# Substitutions in a minibinder against an AraC effector-binding domain

The target was an AraC effector-binding domain-containing protein from Bacillaceae.

Target sequence: MSNGKLTISKPQIVELDEIKLAGRSCSTTMEQKDVKIPNMVEAFHVGDIQNISNRINAPSSYGMYIDPPNWDPDKDEFTWVAAVEVSSLEELPLGLEGKVIPAGRYASLRYNPVEHKELEPYSYLYRWIKESGYEQVGDFGFEYYEPFAGVNTEYTLYFPIK

Starting binder sequence: MSESEKEELSSLLKEFRRLVRILVENGFSSDFDPILRQLISLRREIADLLSSSSDDDDEEYSWYLFFAFSFLARRKYKYEKKND

The predicted pose of the binder on its target:
Amino acid sequence: MSNGKLTISKPQIVELDEIKLAGRSCSTTMEQKDVKIPNMVEAFHVGDIQNISNRINAPSSYGMYIDPPNWDPDKDEFTWVAAVEVSSLEELPLGLEGKVIPAGRYASLRYNPVEHKELEPYSYLYRWIKESGYEQVGDFGFEYYEPFAGVNTEYTLYFPIK
Amino acid sequence: MSESEKEELSSLLKEFRRLVRILVENGFSSDFDPILRQLISLRREIADLLSSSSDDDDEEYSWYLFFAFSFLARRKYKYEKKND
């Protein structure tokens, strides 16, 4: 038992190869809520995922955000993607989309919401990147699940950097 | 889950949604840290109730809680980035 000491994984700089994803997305505003995204994610994991015959690295999965340029979180839509890794984007099941996480440099943070209850992982990683002399870039980021396990899912957050 | 536990869950979820609405409607500044701490505490209480159940309805709440908290954190981070 870890007696009273909560530890956070230290952020890391990693080089990733390209990651091909098959998934389902939805676009919504922050104001118009959370029903659209949880419903889409549930439908993907309960149904769509079973039809992805070229999935690799199961049971891992991904949640990816994509923001418009100069995104205003009070007014603009953003896109959330629920996805799994695939070996090829050539022949996706009907209704699913291909997405690509580009090869490149990323900052990563492993986050456990049970053990790191006072941490806001997005703000923490963003500040760490700046303090380390890097710059967070791009209009996307992603969460990596091993696997998704509900409200207490431990995950790794990735931001692209330069 | 018992009827008493279901009533407790419903009450906790209502309070969670109320606090989320306050943050969303009033924006995200450092002055909202006490509300965020309350949300973290409520999330834990709800998660504890859900962990004692195998009901399919409880899985729906688990997805909602995961994304509601995650999106609040994303919104706060975007405010910090925008203001840099």

All structures and outcomes were computed, and none was confirmed by experiment.

Trial 1. The first substitution was Tyr79 to Asn in the binder's third helix, where the tyrosine lay against the target's Pro73 and Asp74 and hydrogen-bonded to the latter. The variant was a poorer predicted binder, so the starting design remained the incumbent. No reliable bound structure emerged; asparagine may have been too short to replace either interaction.

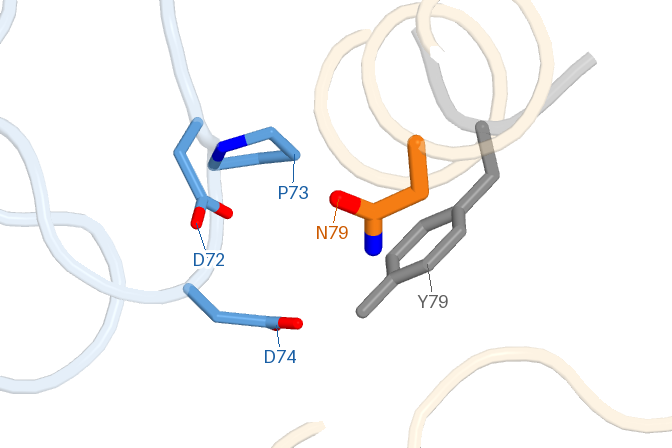
Tyr79 to Asn, overlaid on the earlier pose near Asp72, Pro73 and Asp74, with the old side chain gray, the new one orange and target residues blue. Throughout, dashed lines are the polar contacts of just the one model drawn; some don't hold up in repeat predictions, and the text doesn't count them.

Trial 2. Val24 to Ala shortened a first-helix residue that only grazed the target's Glu31. The calculation was indifferent, and the incumbent stayed. Alanine made no consistent contact, suggesting that this position contributed little.

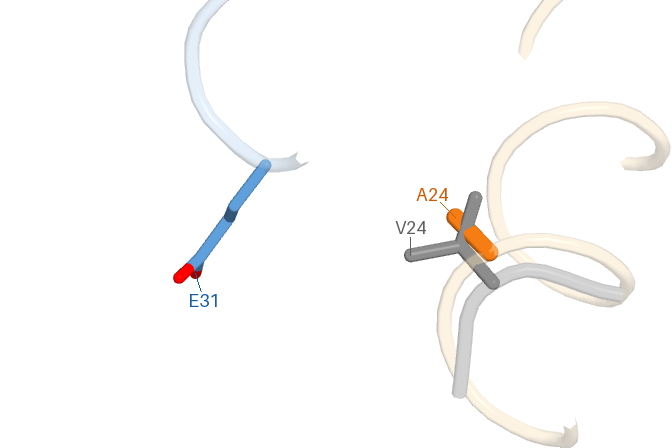
Val24 to Ala, with the target's Glu31.

Trial 3. Ser62 to Thr altered a third-helix residue hydrogen-bonded to the backbone of the target's Val151. Predicted binding was about the same, and serine was retained. Threonine rested on Gly150 and Val151 without that bond, apparently an even trade.

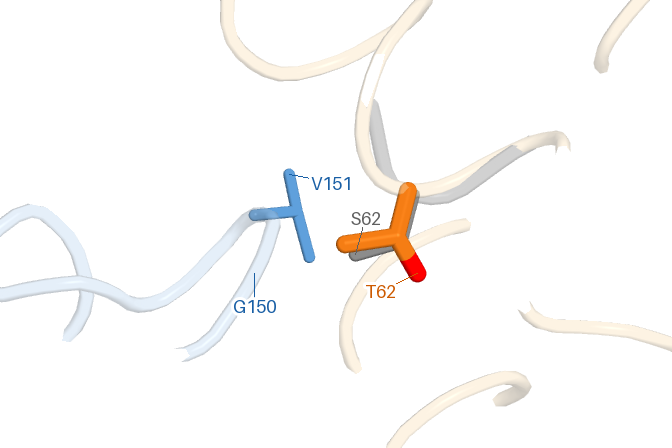
Ser62 to Thr, with the target's Gly150 and Val151.

Trial 4. Ala73 to Asp put a charge in the third helix, where alanine had brushed the target's Tyr122. This was expected to hurt and was dropped. The complex could not be modelled with confidence, perhaps because the carboxylate would have been crowded against Tyr122 and repelled by the target's nearby Glu120.

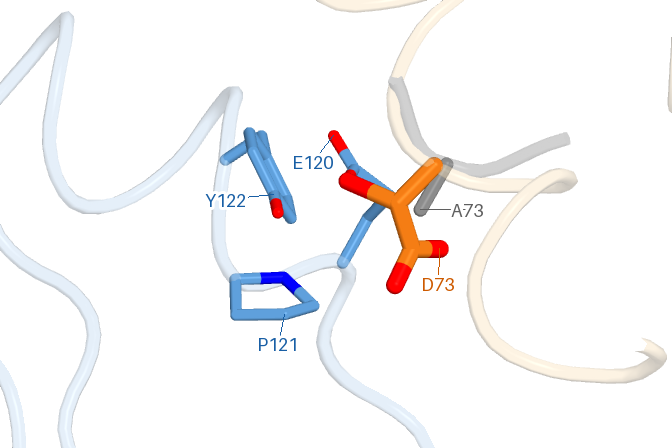
Ala73 to Asp, with the target's Glu120, Pro121 and Tyr122.

Trial 5. Tyr79 to Phe kept the ring that met the target's Pro73 and Asp74 but removed its hydroxyl. The calculation disfavored it, and tyrosine stayed. Again there was no dependable pose. Together with the asparagine result, this suggested that the site needed a hydrogen-bond donor long enough to reach Asp74.

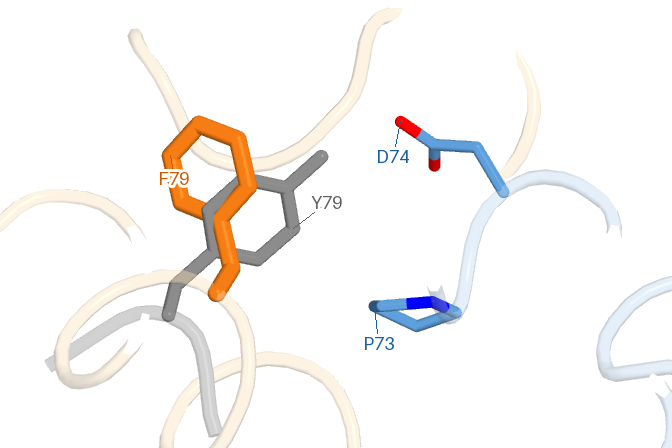
Tyr79 to Phe, with the target's Pro73 and Asp74.

Trial 6. Ser41 to Asp changed a second-helix residue with no lasting target contact. It was expected neither to help nor to hurt, and was not kept. Aspartate also stayed clear of the target, which probably explained the tolerance.

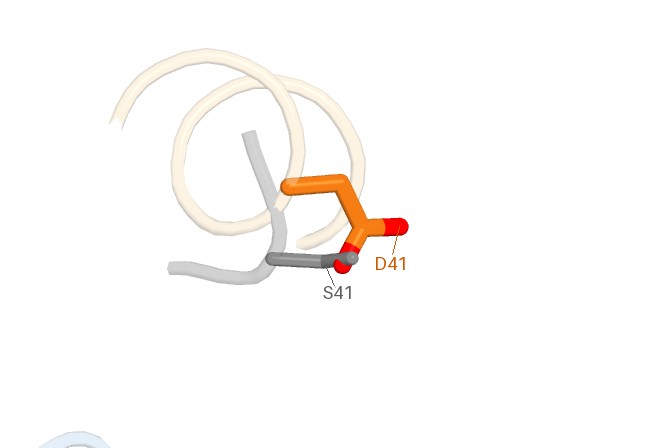
Ser41 to Asp, with no target residue close enough to draw.

Trial 7. Ser70 to Thr added a methyl group midway along the third helix, where serine hydrogen-bonded to the target's Glu143. The variant was a far better predicted binder and became the incumbent. Threonine gave up that bond and settled against the target's Trp80, while binder Ser62 gained a backbone-to-backbone hydrogen bond with Val151. Nonpolar contact with the indole was plausibly worth more than the lost polar interaction.

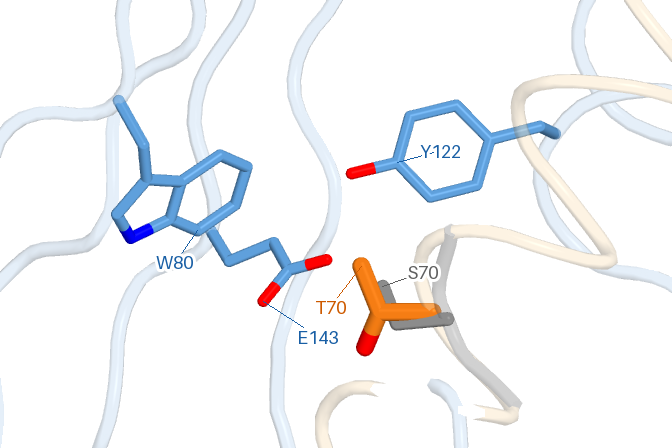
Ser70 to Thr, with the target's Trp80, Tyr122 and Glu143.

Trial 8. Phe71 to Met and Glu80 to Ile came together in the third helix. The phenylalanine had contacted the target's Met30, Lys33, Ile37, Phe78 and Trp80; the glutamate had a hydrogen bond to Ser123 and a salt bridge to Arg127. The pair was expected to enhance affinity, and both were carried forward. Methionine kept those neighbors except Lys33, and isoleucine lay against Tyr126 and Arg127. A more flexible fit or added nonpolar contact could have helped, but their contributions were not separated.

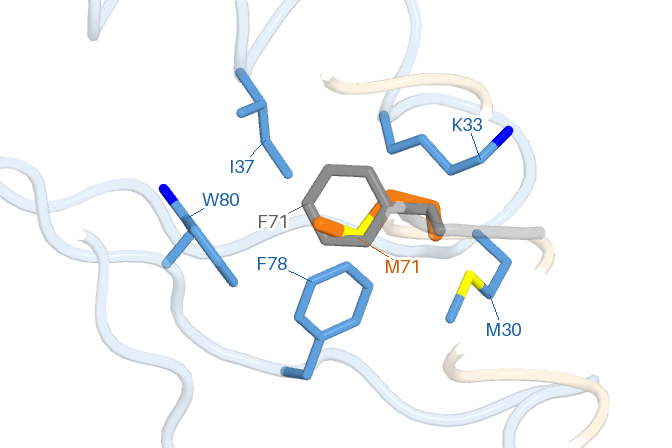
Phe71 to Met, with the target's Met30, Lys33, Ile37, Phe78 and Trp80.

Trial 9. Tyr77 to Lys replaced a third-helix ring that sat against the target's Tyr122, Tyr126 and Phe159 and hydrogen-bonded to Gln136. This was expected to reduce affinity sharply, and the incumbent stood. Of those partners, lysine kept only Tyr126, and binder Leu36 and Ile40 lost their contacts with the target's Glu120 and Lys117. In this background, the lysine seemingly left the aromatic site poorly filled.

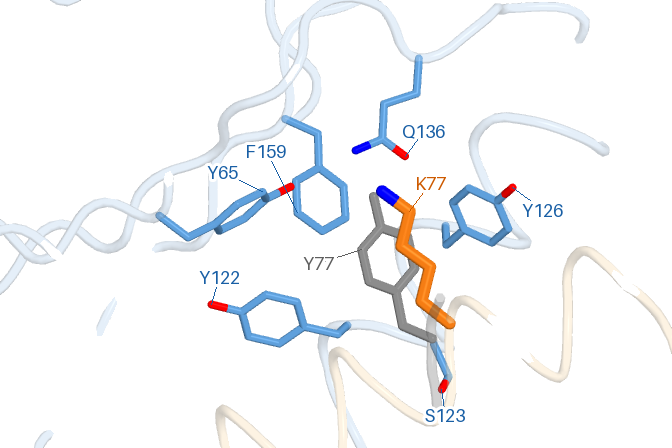
Tyr77 to Lys, with target residues including Tyr122, Tyr126, Gln136 and Phe159.

Trial 10. Arg37 to Phe and Ala47 to Gly, in the second helix, were combined with Thr70 to Ile. Arg37 had no stable partner, Ala47 touched the target's Val151, and Thr70 touched Trp80. The result was a poorer predicted binder and was discarded. Phenylalanine reached the target's Glu118, glycine scarcely met Val151, and isoleucine contacted Trp80, Tyr122, Glu143 and Tyr155. Glycine may have weakened the helix, or isoleucine may have crowded Glu143; no single substitution could be blamed.

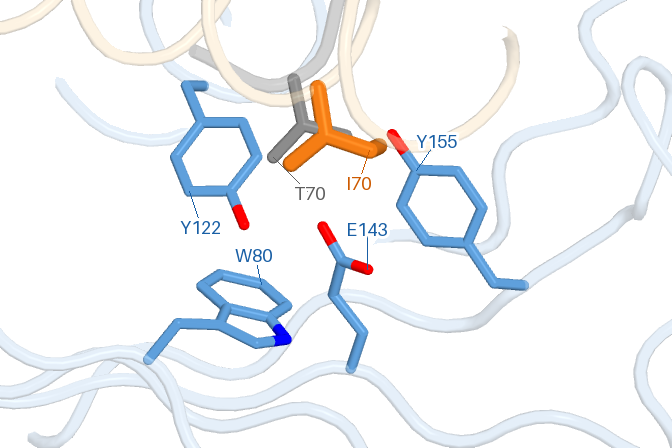
Thr70 to Ile, with the target's Trp80, Tyr122, Glu143 and Tyr155.

Trial 11. Lys76 to Arg preserved the charge of a third-helix residue that lay against the target's Glu120 and formed a salt bridge with it. The calculation favored the variant, making it the incumbent. Arginine kept both interactions and added a hydrogen bond to the target's Ser123, probably because its broad guanidinium group could serve two partners.

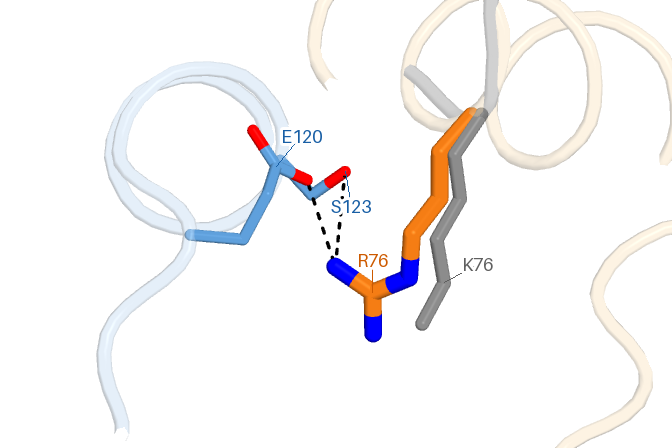
Lys76 to Arg, with the target's Glu120 and Ser123.

Trial 12. Leu23 to Ile, in the first helix, accompanied Tyr77 to Lys. Leucine had no regular target contact, whereas tyrosine touched the target's Tyr122, Ser123, Tyr126 and Phe159 and hydrogen-bonded to Gln136. The pair was strongly disfavored by the calculation, and neither was kept. No trustworthy complex was obtained. Trial 9 made lysine the likelier cause, though isoleucine was never tested alone.

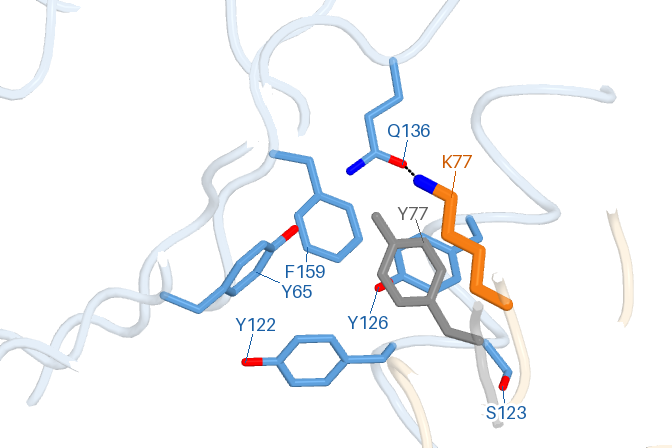
Tyr77 to Lys, with the target's Tyr122, Ser123, Tyr126 and Phe159 among the residues drawn.

Trial 13. Arg44 to Asn shortened a second-helix side chain that touched the target's Val114 and hydrogen-bonded to Asn152. It was expected to hurt, so arginine remained. Asparagine only skimmed the target's Pro113 and Lys117, presumably lacking the reach to engage both former partners.

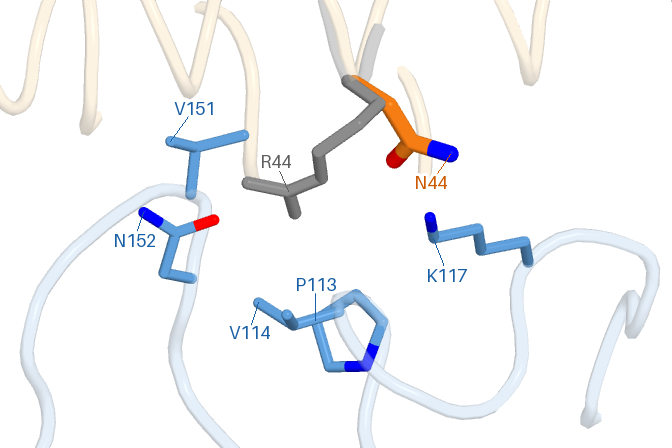
Arg44 to Asn, with target residues including Pro113, Val114, Lys117 and Asn152.

Trial 14. Arg43 to Phe, in the second helix, joined Trp63 to Tyr and Tyr77 to Lys in the third. On the target, Arg43 had hydrogen-bonded to Tyr111 and touched Pro113 and Val151; Trp63 had met Val41, Glu42 and Phe148; and Tyr77 had the same partners as in trial 12. The combination was a better predicted binder and became the incumbent. Phe43 kept only Val151, while Tyr63 retained the tryptophan's neighbors and added Gly150. Lys77 now lay against Tyr122, Tyr126 and Phe159, with a hydrogen bond to Gln136 and a backbone one to Ser123. The accompanying substitutions may have let lysine seat more fully than in trial 9, but none of the three could be credited individually.

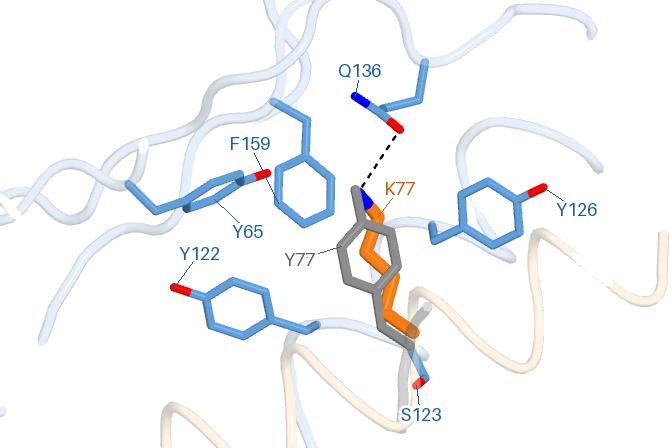
Tyr77 to Lys, shown with the target's Tyr65, Tyr122, Ser123, Tyr126, Gln136 and Phe159.

Trial 15. Tyr64 to Arg changed a third-helix residue in marginal contact with the target's Pro38. Expected affinity was essentially unchanged, and the incumbent stayed. Arginine lay against Pro38 but made no salt bridge, consistent with a permissive position at the rim.

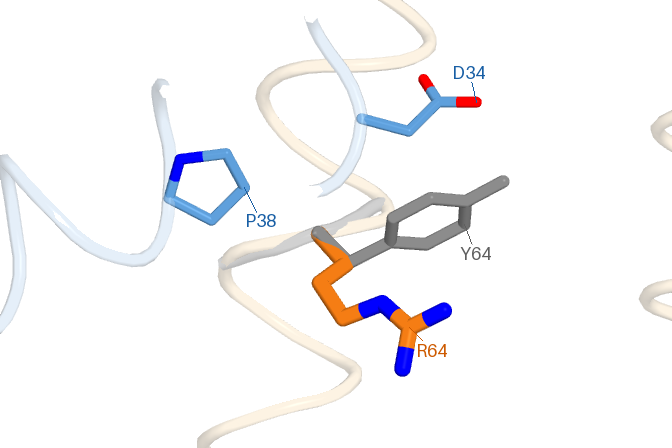
Tyr64 to Arg, with the target's Asp34 and Pro38.

The best design was that of trial 14, a far better predicted binder than the start. It carried Phe43, Tyr63, Thr70, Met71, Arg76, Lys77 and Ile80.

Final binder sequence: MSESEKEELSSLLKEFRRLVRILVENGFSSDFDPILRQLISLFREIADLLSSSSDDDDEEYSYYLFFAFTMLARRRKKYIKKND

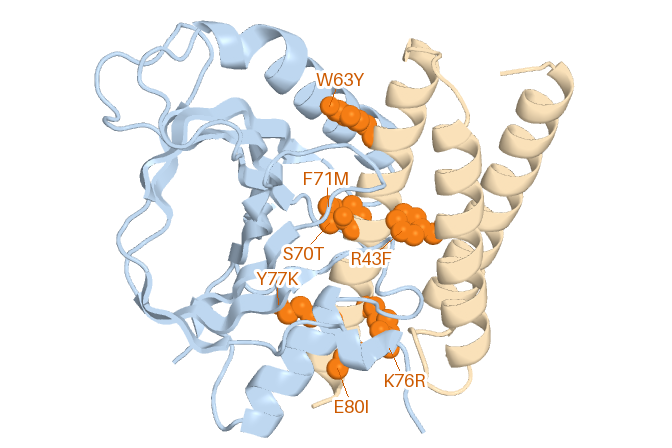
The final complex, with the target pale blue, the binder pale orange and the substituted side chains as orange spheres.

The predictions favored an interface carried mainly by the binder's third helix. Aromatic residues at 63, 66 and 67 covered the target's surface around Val41, Trp80, Phe148 and Val151, and methionine at 71 met its Met30, Ile37 and Phe78. The clearest single gain came from a small, branched threonine at 70 against Trp80. Basic residues at 74, 75 and 76 paired with the target's Asp67, Asp74 and Glu120, with arginine preferred to lysine at 76. The second helix added nonpolar contact with Val151 and a long arginine at 44 that reached Asn152.

The calculations argued against an acid at binder position 73, asparagine at 44, and asparagine or phenylalanine in place of Tyr79. Position 77 appeared to need a side chain well seated among the target's Tyr122, Tyr126 and Phe159: tyrosine was the safer choice, and lysine appeared in a favored design only alongside Phe43 and Tyr63. The substitutions tried at 24, 41, 62 and 64 made little predicted difference.